Biochemist: The target is an EthD family reductase from Nitriliruptoria, possibly just one domain of it: MKGRAEPPKNGASVAKLVVLYTKPEDIEGFDEYYRQTHMPLARRIAGARWSLTRITGTPRGGEAPYFLMAQASFDSDEVMQSALMSPEMRETGKDAAQMVQRFGNQATMLLGSDLQ

The starting design is an 89-residue minibinder: NEEEEEGEYLRLYDENGEVVEEVPMKIVRRHPEEVEAFVRKYRRMNRRLLEAIRAGASKKVIRQLLFLIMFFIMEFELFIAALERKEKR

Predicted starting complex, target first:
Amino acid sequence: MKGRAEPPKNGASVAKLVVLYTKPEDIEGFDEYYRQTHMPLARRIAGARWSLTRITGTPRGGEAPYFLMAQASFDSDEVMQSALMSPEMRETGKDAAQMVQRFGNQATMLLGSDLQ
Amino acid sequence: NEEEEEGEYLRLYDENGEVVEEVPMKIVRRHPEEVEAFVRKYRRMNRRLLEAIRAGASKKVIRQLLFLIMFFIMEFELFIAALERKEKR
């Protein structure tokens, strides 16, 4: 029942902002800052539903090229565009830039939409 | 001072004349081609915004152009942060 209630429409597809972080030099410091400072700012972005995934490796056991994937889901492209134009998003983006500078990693932002 | 390349920062301005981004000049000098590419794209996006406004484009079109510009600025800030890393700005 869940996930199959109604057929999707093009304008109703869930929109996503995906942020991929590479491994920081100070993992404990980054994790504390992210939890205590960064995510509280990000949660203020109206309409964003956040999912956080620690990237733990690859199937062959080698080090992955990423460390953390943060995903914000929005009910539509229009909702996402409004949210990403908000002062809250601007503040969160500035904090992300300062955070990766401080902890010696990189962030990549991607836009997407859910496939049906 | 519209652009102060002699100062500590290269500044980017929006369509209302407000500063939207500052890049430390030491980063500009150290990475001139990459910074120039970003600045050139920003100016092109602003030109397209101004042209759309002059042409009477719909509010939806204008809002979409503004969204793309703001998203680009955030990408640029992440790029500059990567160049600065934990060393110095």

How does it sit?

Structural biologist: Every structure and binding verdict here comes from computation, not experiment. The binder lays its third helix across target helices and strands. Its Phe67, Met70, Phe71, Met74 and Leu78 meet a largely hydrophobic surface that includes the target's Leu84, Met85, Met89, Met109 and Leu111. Binder Glu77 and the Val20 backbone engage target Arg90, while binder Glu84 hydrogen-bonds to target Gln101.

Biochemist: What does Leu78Tyr do?

Structural biologist: It is predicted to be strongly deleterious, with no reliable pose. The leucine nestles among the target's Ala96, Ala97, Ala107 and Met109, where a rigid ring and hydroxyl probably fit poorly.

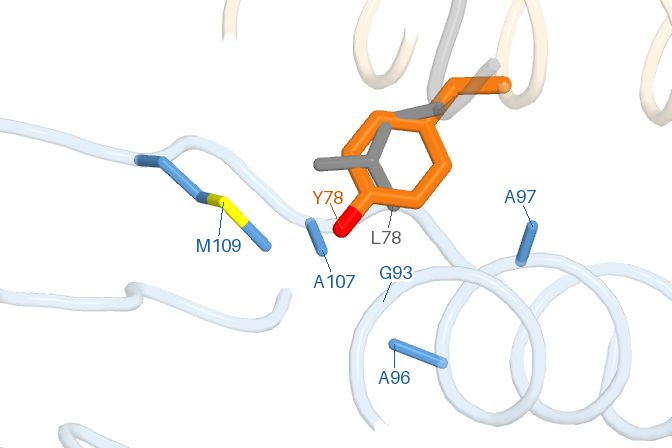
Leu78Tyr near target Ala96, Ala107 and Met109, with the old side chain gray, the new orange and target residues blue. The close-ups each come from a single predicted structure, whose polar contacts are dashed; the text counts only contacts that most of the models share.

Biochemist: And Phe67Val, Ala81Leu and Lys86Asn?

Structural biologist: The prediction is strongly deleterious, and placement becomes uncertain. Valine may underfill the ring's place against target Gln81, Leu84, Met85 and Leu111, or leucine may crowd target Ala97. Binder Lys86 has no steady partner to lose.

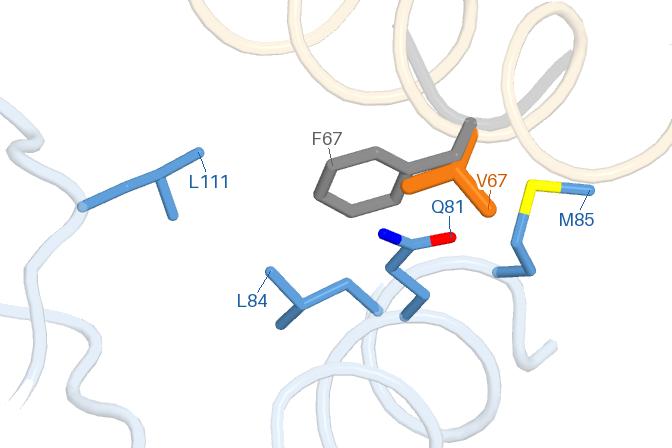
Phe67Val, overlaid on the earlier pose, with target Gln81, Leu84, Met85 and Leu111.

Biochemist: What about Met70Tyr, Met74Tyr and Arg85His?

Structural biologist: This mutant is predicted to be strongly beneficial and becomes the best design so far. Tyr70 keeps methionine's contact with target Met85. Tyr74 still touches target Met89, adds Arg90 and Met109, and hydrogen-bonds to the Leu84 backbone. Where arginine only brushed the target, His85 hydrogen-bonds to its Glu25 and Gln101 backbone, although binder Glu84 loses its bond to Gln101. Rings that both pack and hydrogen-bond plausibly help, but the credit cannot be divided.

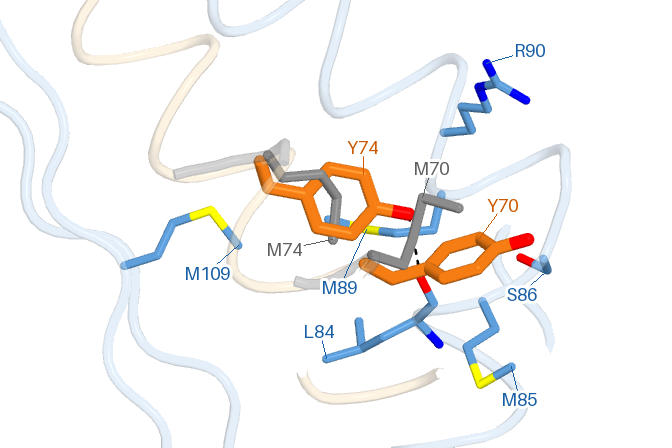
Met74Tyr and Met70Tyr with target Leu84, Met85, Met89, Arg90 and Met109.

Biochemist: On that new background, how does Phe67Leu fare?

Structural biologist: It is predicted to be deleterious. Leucine retains target Gln81, Leu84 and Met85 but misses Leu111, and binder Leu78 loses some packing. New hydrogen bonds elsewhere apparently do not make up for the ring's reach.

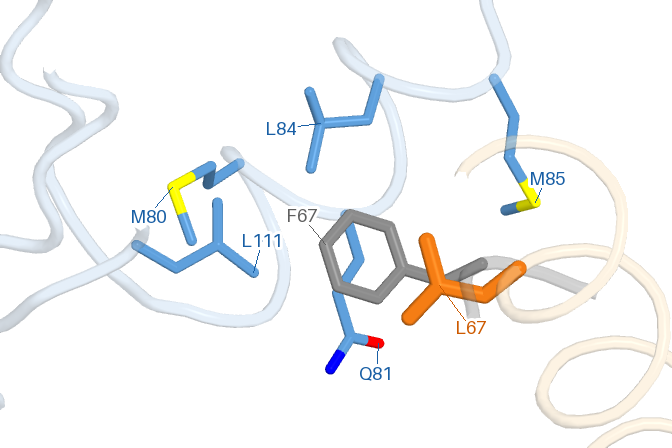
Phe67Leu with target Gln81, Leu84, Met85 and Leu111.

Biochemist: What happens with Leu78Val?

Structural biologist: A strongly deleterious effect is predicted, without a dependable pose. Valine is shorter and less suited to helices. Taken with the tyrosine result, this suggests the pocket by target Ala107 and Met109 is selective for shape.

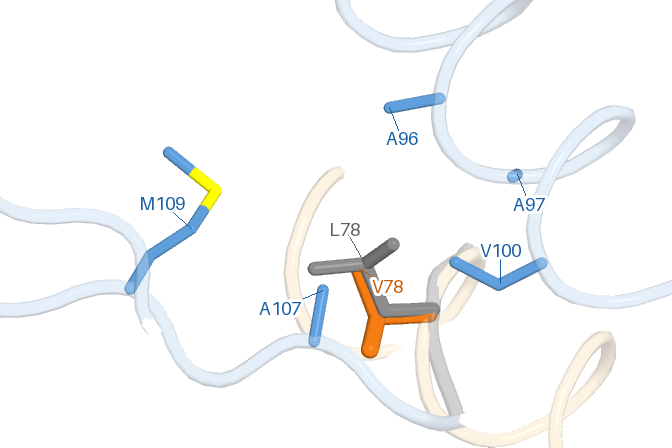
Leu78Val, overlaid on the earlier pose, with target Ala96, Ala107 and Met109.

Biochemist: Take Phe67Gln, Tyr70Ile, Phe71Met and Glu77Asp together.

Structural biologist: They are predicted to be strongly deleterious. Gln67 hydrogen-bonds to target Gln81 but loses Met85 and Leu111, and Ile70 trades target Met85 for Leu84. Met71 keeps target Met109 and Leu111 and adds Leu84, while Asp77 forms a salt bridge with target Arg90. The polar gains may not repay uncovering hydrophobic Met85.

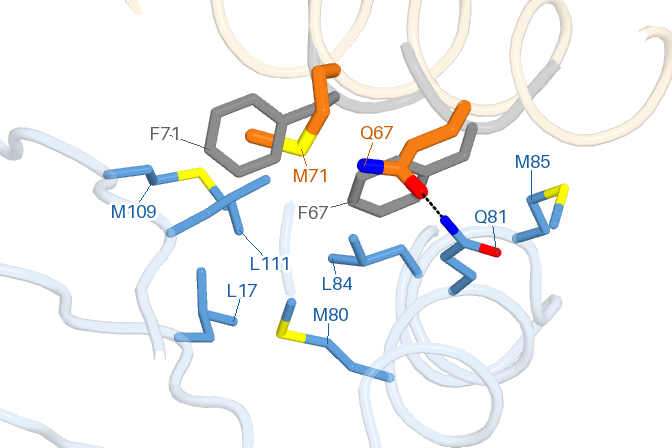
Phe67Gln and Phe71Met with target Gln81, Leu84, Met85, Met109 and Leu111.

Biochemist: How about Phe67Leu, Tyr74Gly, Glu84Arg and Lys88Leu?

Structural biologist: That combination is predicted to be strongly deleterious and cannot be placed with confidence. Phe67Leu is already unfavorable alone, and glycine removes Tyr74's packing and hydrogen bond while probably loosening the helix. Binder Glu84 and Lys88 have little contact to lose.

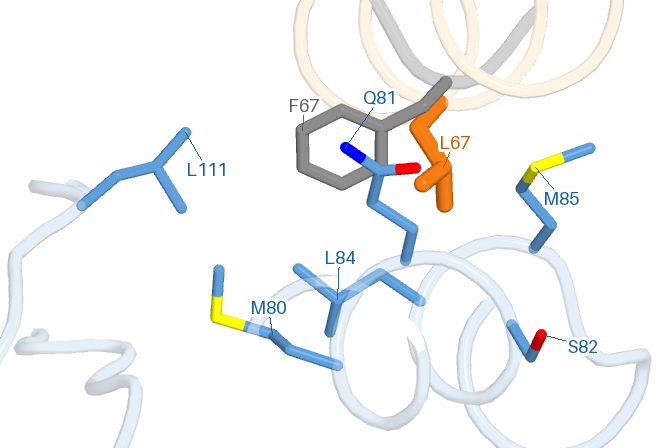
Phe67Leu, overlaid on the earlier pose, with target Leu84, Met85 and Leu111.

Biochemist: And Gln64Asn, Phe67His and Leu78Glu?

Structural biologist: The predicted effect is strongly deleterious, with no settled pose. Binder Gln64 only grazes target Gln81, so the likelier causes are polar histidine and charged glutamate replacing hydrophobic anchors.

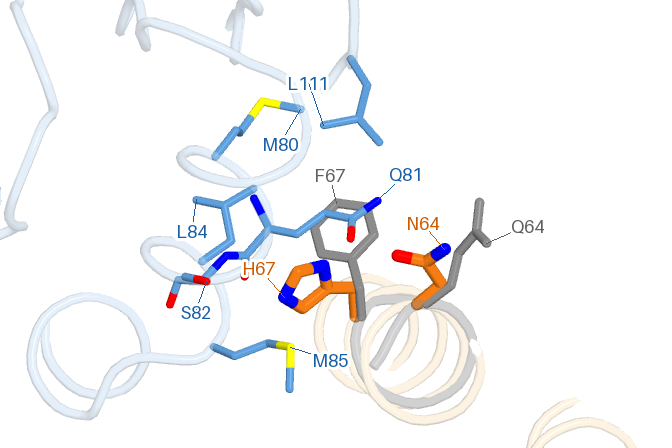
Phe67His and Gln64Asn, overlaid on the earlier pose, with target Gln81, Leu84 and Met85.

Biochemist: What of Val19Ile, Phe67Tyr and Phe71Tyr?

Structural biologist: This mutant is predicted to be strongly deleterious, its position unresolved. Binder Val19 sits in a loop without steady target contact. The added hydroxyls may lack room or partners near target Leu111, though neither change is isolated.

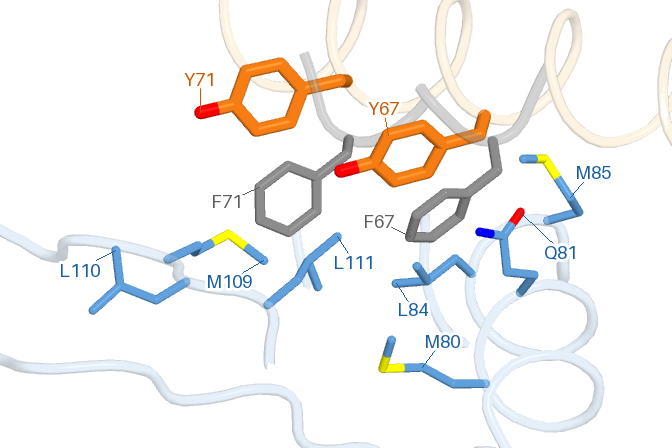
Phe67Tyr and Phe71Tyr with target Leu84, Met85, Met109 and Leu111.

Biochemist: What does Arg63Val do?

Structural biologist: It comes out strongly deleterious in the prediction, leaving no trustworthy pose. The arginine only skims target Glu78, Gln81 and Met85, so contacts do not explain this. Its charge or helix preference might matter.

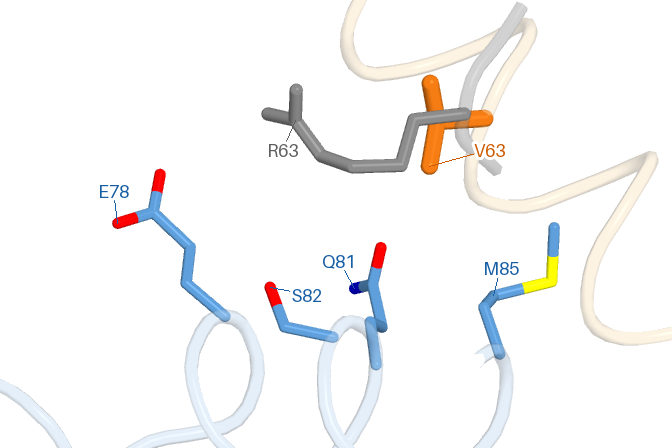
Arg63Val with target Glu78, Gln81, Ser82 and Met85.

Biochemist: And Tyr74Lys?

Structural biologist: That is predicted to be strongly deleterious, and the pose becomes unreliable. Lysine gives up the ring against target Met89 and Met109 and the hydroxyl bonded to Leu84's backbone. Its charge may also repel target Arg90.

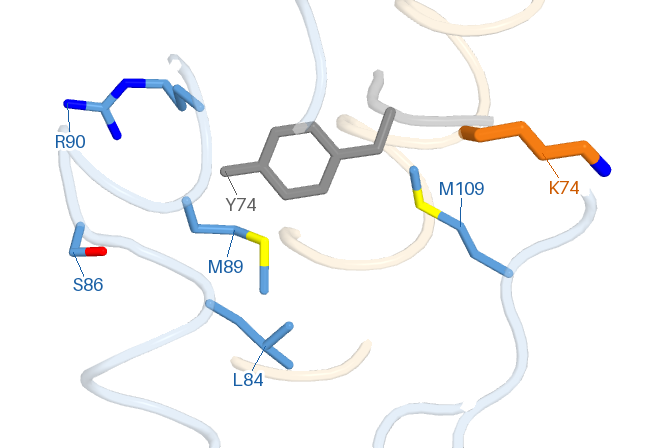
Tyr74Lys with target Leu84, Met89, Arg90 and Met109.

Biochemist: How do Phe67Met, Phe71Val, Leu78Val and Ala81Tyr fare?

Structural biologist: Their predicted outcome is strongly deleterious, without a convincing pose. Leu78Val does that alone, so the others are hard to judge. The hydrophobic anchors shrink while tyrosine adds bulk beside target Ala97 and Gln101.

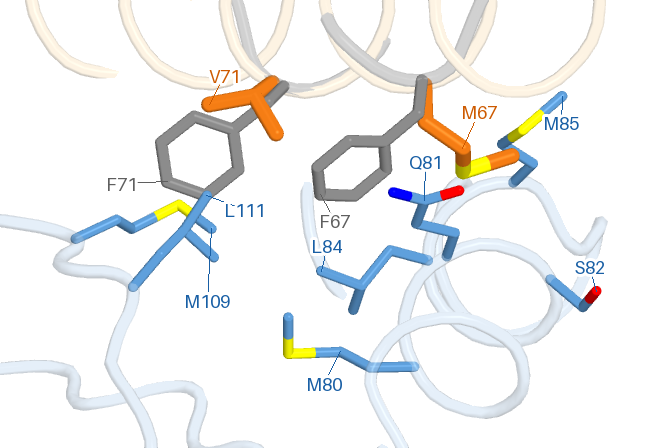
Phe67Met and Phe71Val, overlaid on the earlier pose, with target Leu84, Met109 and Leu111.

Biochemist: What about Phe71Leu?

Structural biologist: It is predicted to be beneficial, making this the best design so far. Leucine keeps target Leu111 but releases Met109, and binder Leu78 loses target Ala96. Meanwhile binder Arg63 hydrogen-bonds to target Ser82, and binder Glu84 packs against Gln101. The smaller side chain may let the helix settle, though the contacts give no clear explanation.

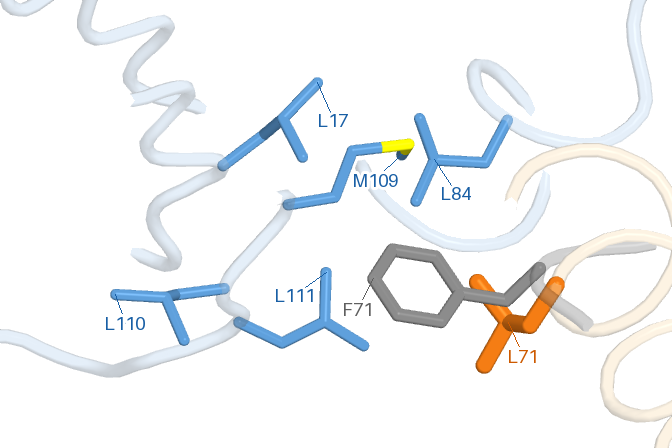
Phe71Leu with target Leu17, Leu84, Met109 and Leu111.

Biochemist: Building on that, what of Ala81Gly, Ala82Thr, Glu84Lys and Lys88Glu?

Structural biologist: The set is predicted to be beneficial and carries forward as the best design so far. Gly81 largely gives up alanine's packing on target Ala97 and Gln101, while Thr82 reaches Gln106. Lys84 still rests against Gln101, and Glu88 hydrogen-bonds to it where lysine hardly touched. Binder Leu78 also gains target Ala96 and Val100, and Arg63 bonds to target Gln81. Glycine may allow a closer approach, but no change is isolated.

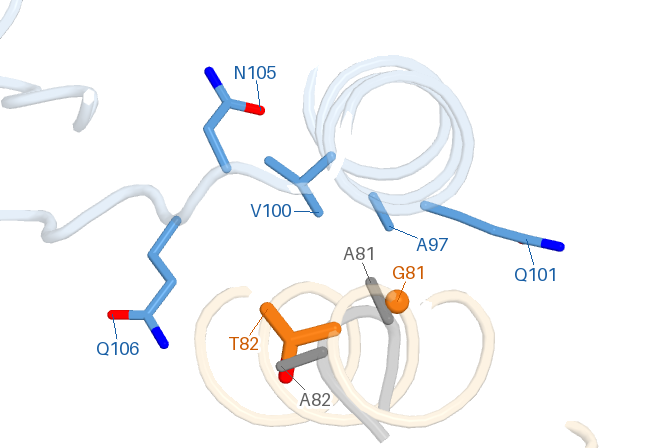
Ala81Gly and Ala82Thr with target Ala97, Val100, Gln101 and Gln106.

Biochemist: And Glu36Gly?

Structural biologist: The prediction is neutral, so it is not kept. In the binder's second helix, neither residue makes steady contact with the target.

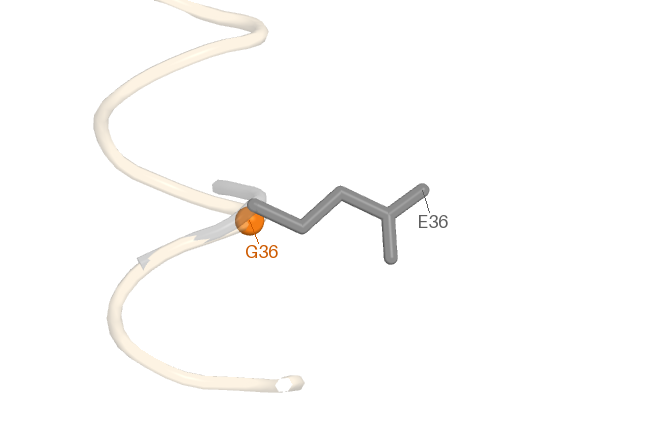
Glu36Gly, with no target residue near enough to draw.

Biochemist: What does Gln64Arg do?

Structural biologist: It is predicted to be neutral and is left behind. A hydrogen bond to target Gln81 gives way to a salt bridge with target Asp77, while binder Arg63 switches from Gln81 to the Glu78 backbone. These polar exchanges seem to balance.

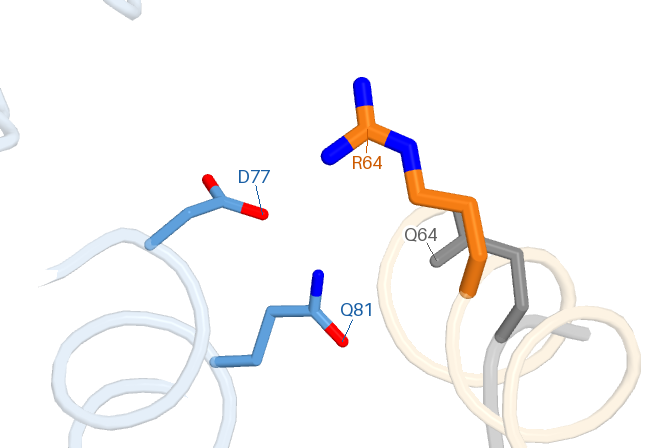
Gln64Arg with target Asp77 and Gln81.

Biochemist: And Glu2Asp, Lys26Tyr and Arg54Lys?

Structural biologist: Their predicted effect is neutral, and they are not retained. These positions, in a loop and the first and second helices, have no steady target contact before or after. Binder Thr82 loses target Gln106 at no apparent cost.

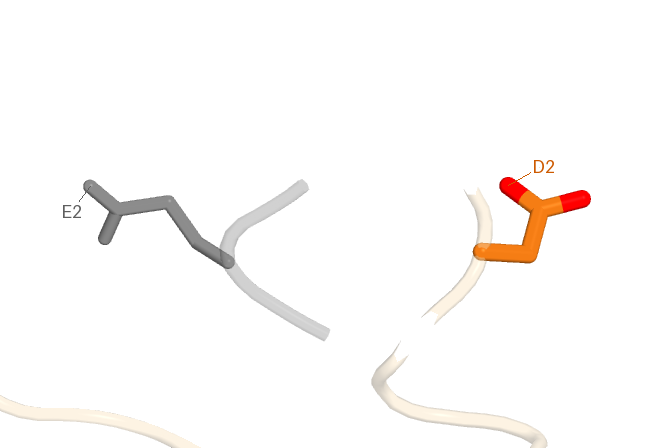
Glu2Asp, with the old binder overlaid on the new pose and no target residue near enough to draw.

Biochemist: Which design is best overall?

Structural biologist: The one carrying Met70Tyr, Phe71Leu, Met74Tyr, Ala81Gly, Ala82Thr, Glu84Lys, Arg85His and Lys88Glu. It is predicted to bind far better than the start, with a confidently modelled interface. Its sequence is: NEEEEEGEYLRLYDENGEVVEEVPMKIVRRHPEEVEAFVRKYRRMNRRLLEAIRAGASKKVIRQLLFLIYLFIYEFELFIGTLKHKEER

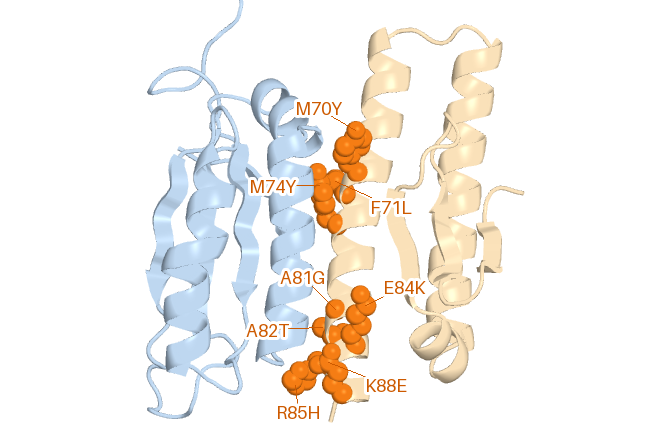
The final complex, with the target pale blue, the binder pale orange and side chains differing from the start as orange spheres.

Biochemist: So what does this target want from a binder?

Structural biologist: The predictions favor a helix with well-fitted hydrophobic anchors: phenylalanine at 67 spanning target Leu84, Met85 and Leu111, leucine at 71 against Leu111, and leucine at 78 among Ala96, Val100, Ala107 and Met109. Tyrosine at 74 supplies both packing and a hydrogen bond to the target backbone.

Around that core, they favor keeping Arg63 near target Gln81 and Ser82. Binder Tyr70 over target Met85, His85 by target Glu25 and Gln101, and Gly81, Thr82, Lys84 and Glu88 near Gln101 and Gln106 are supported only in combination.

They argue against shrinking Phe67, putting valine or tyrosine at 78, valine at 63 or lysine at 74, and probably against polar groups at the hydrophobic anchors. The changes made away from the interface offer no predicted gain.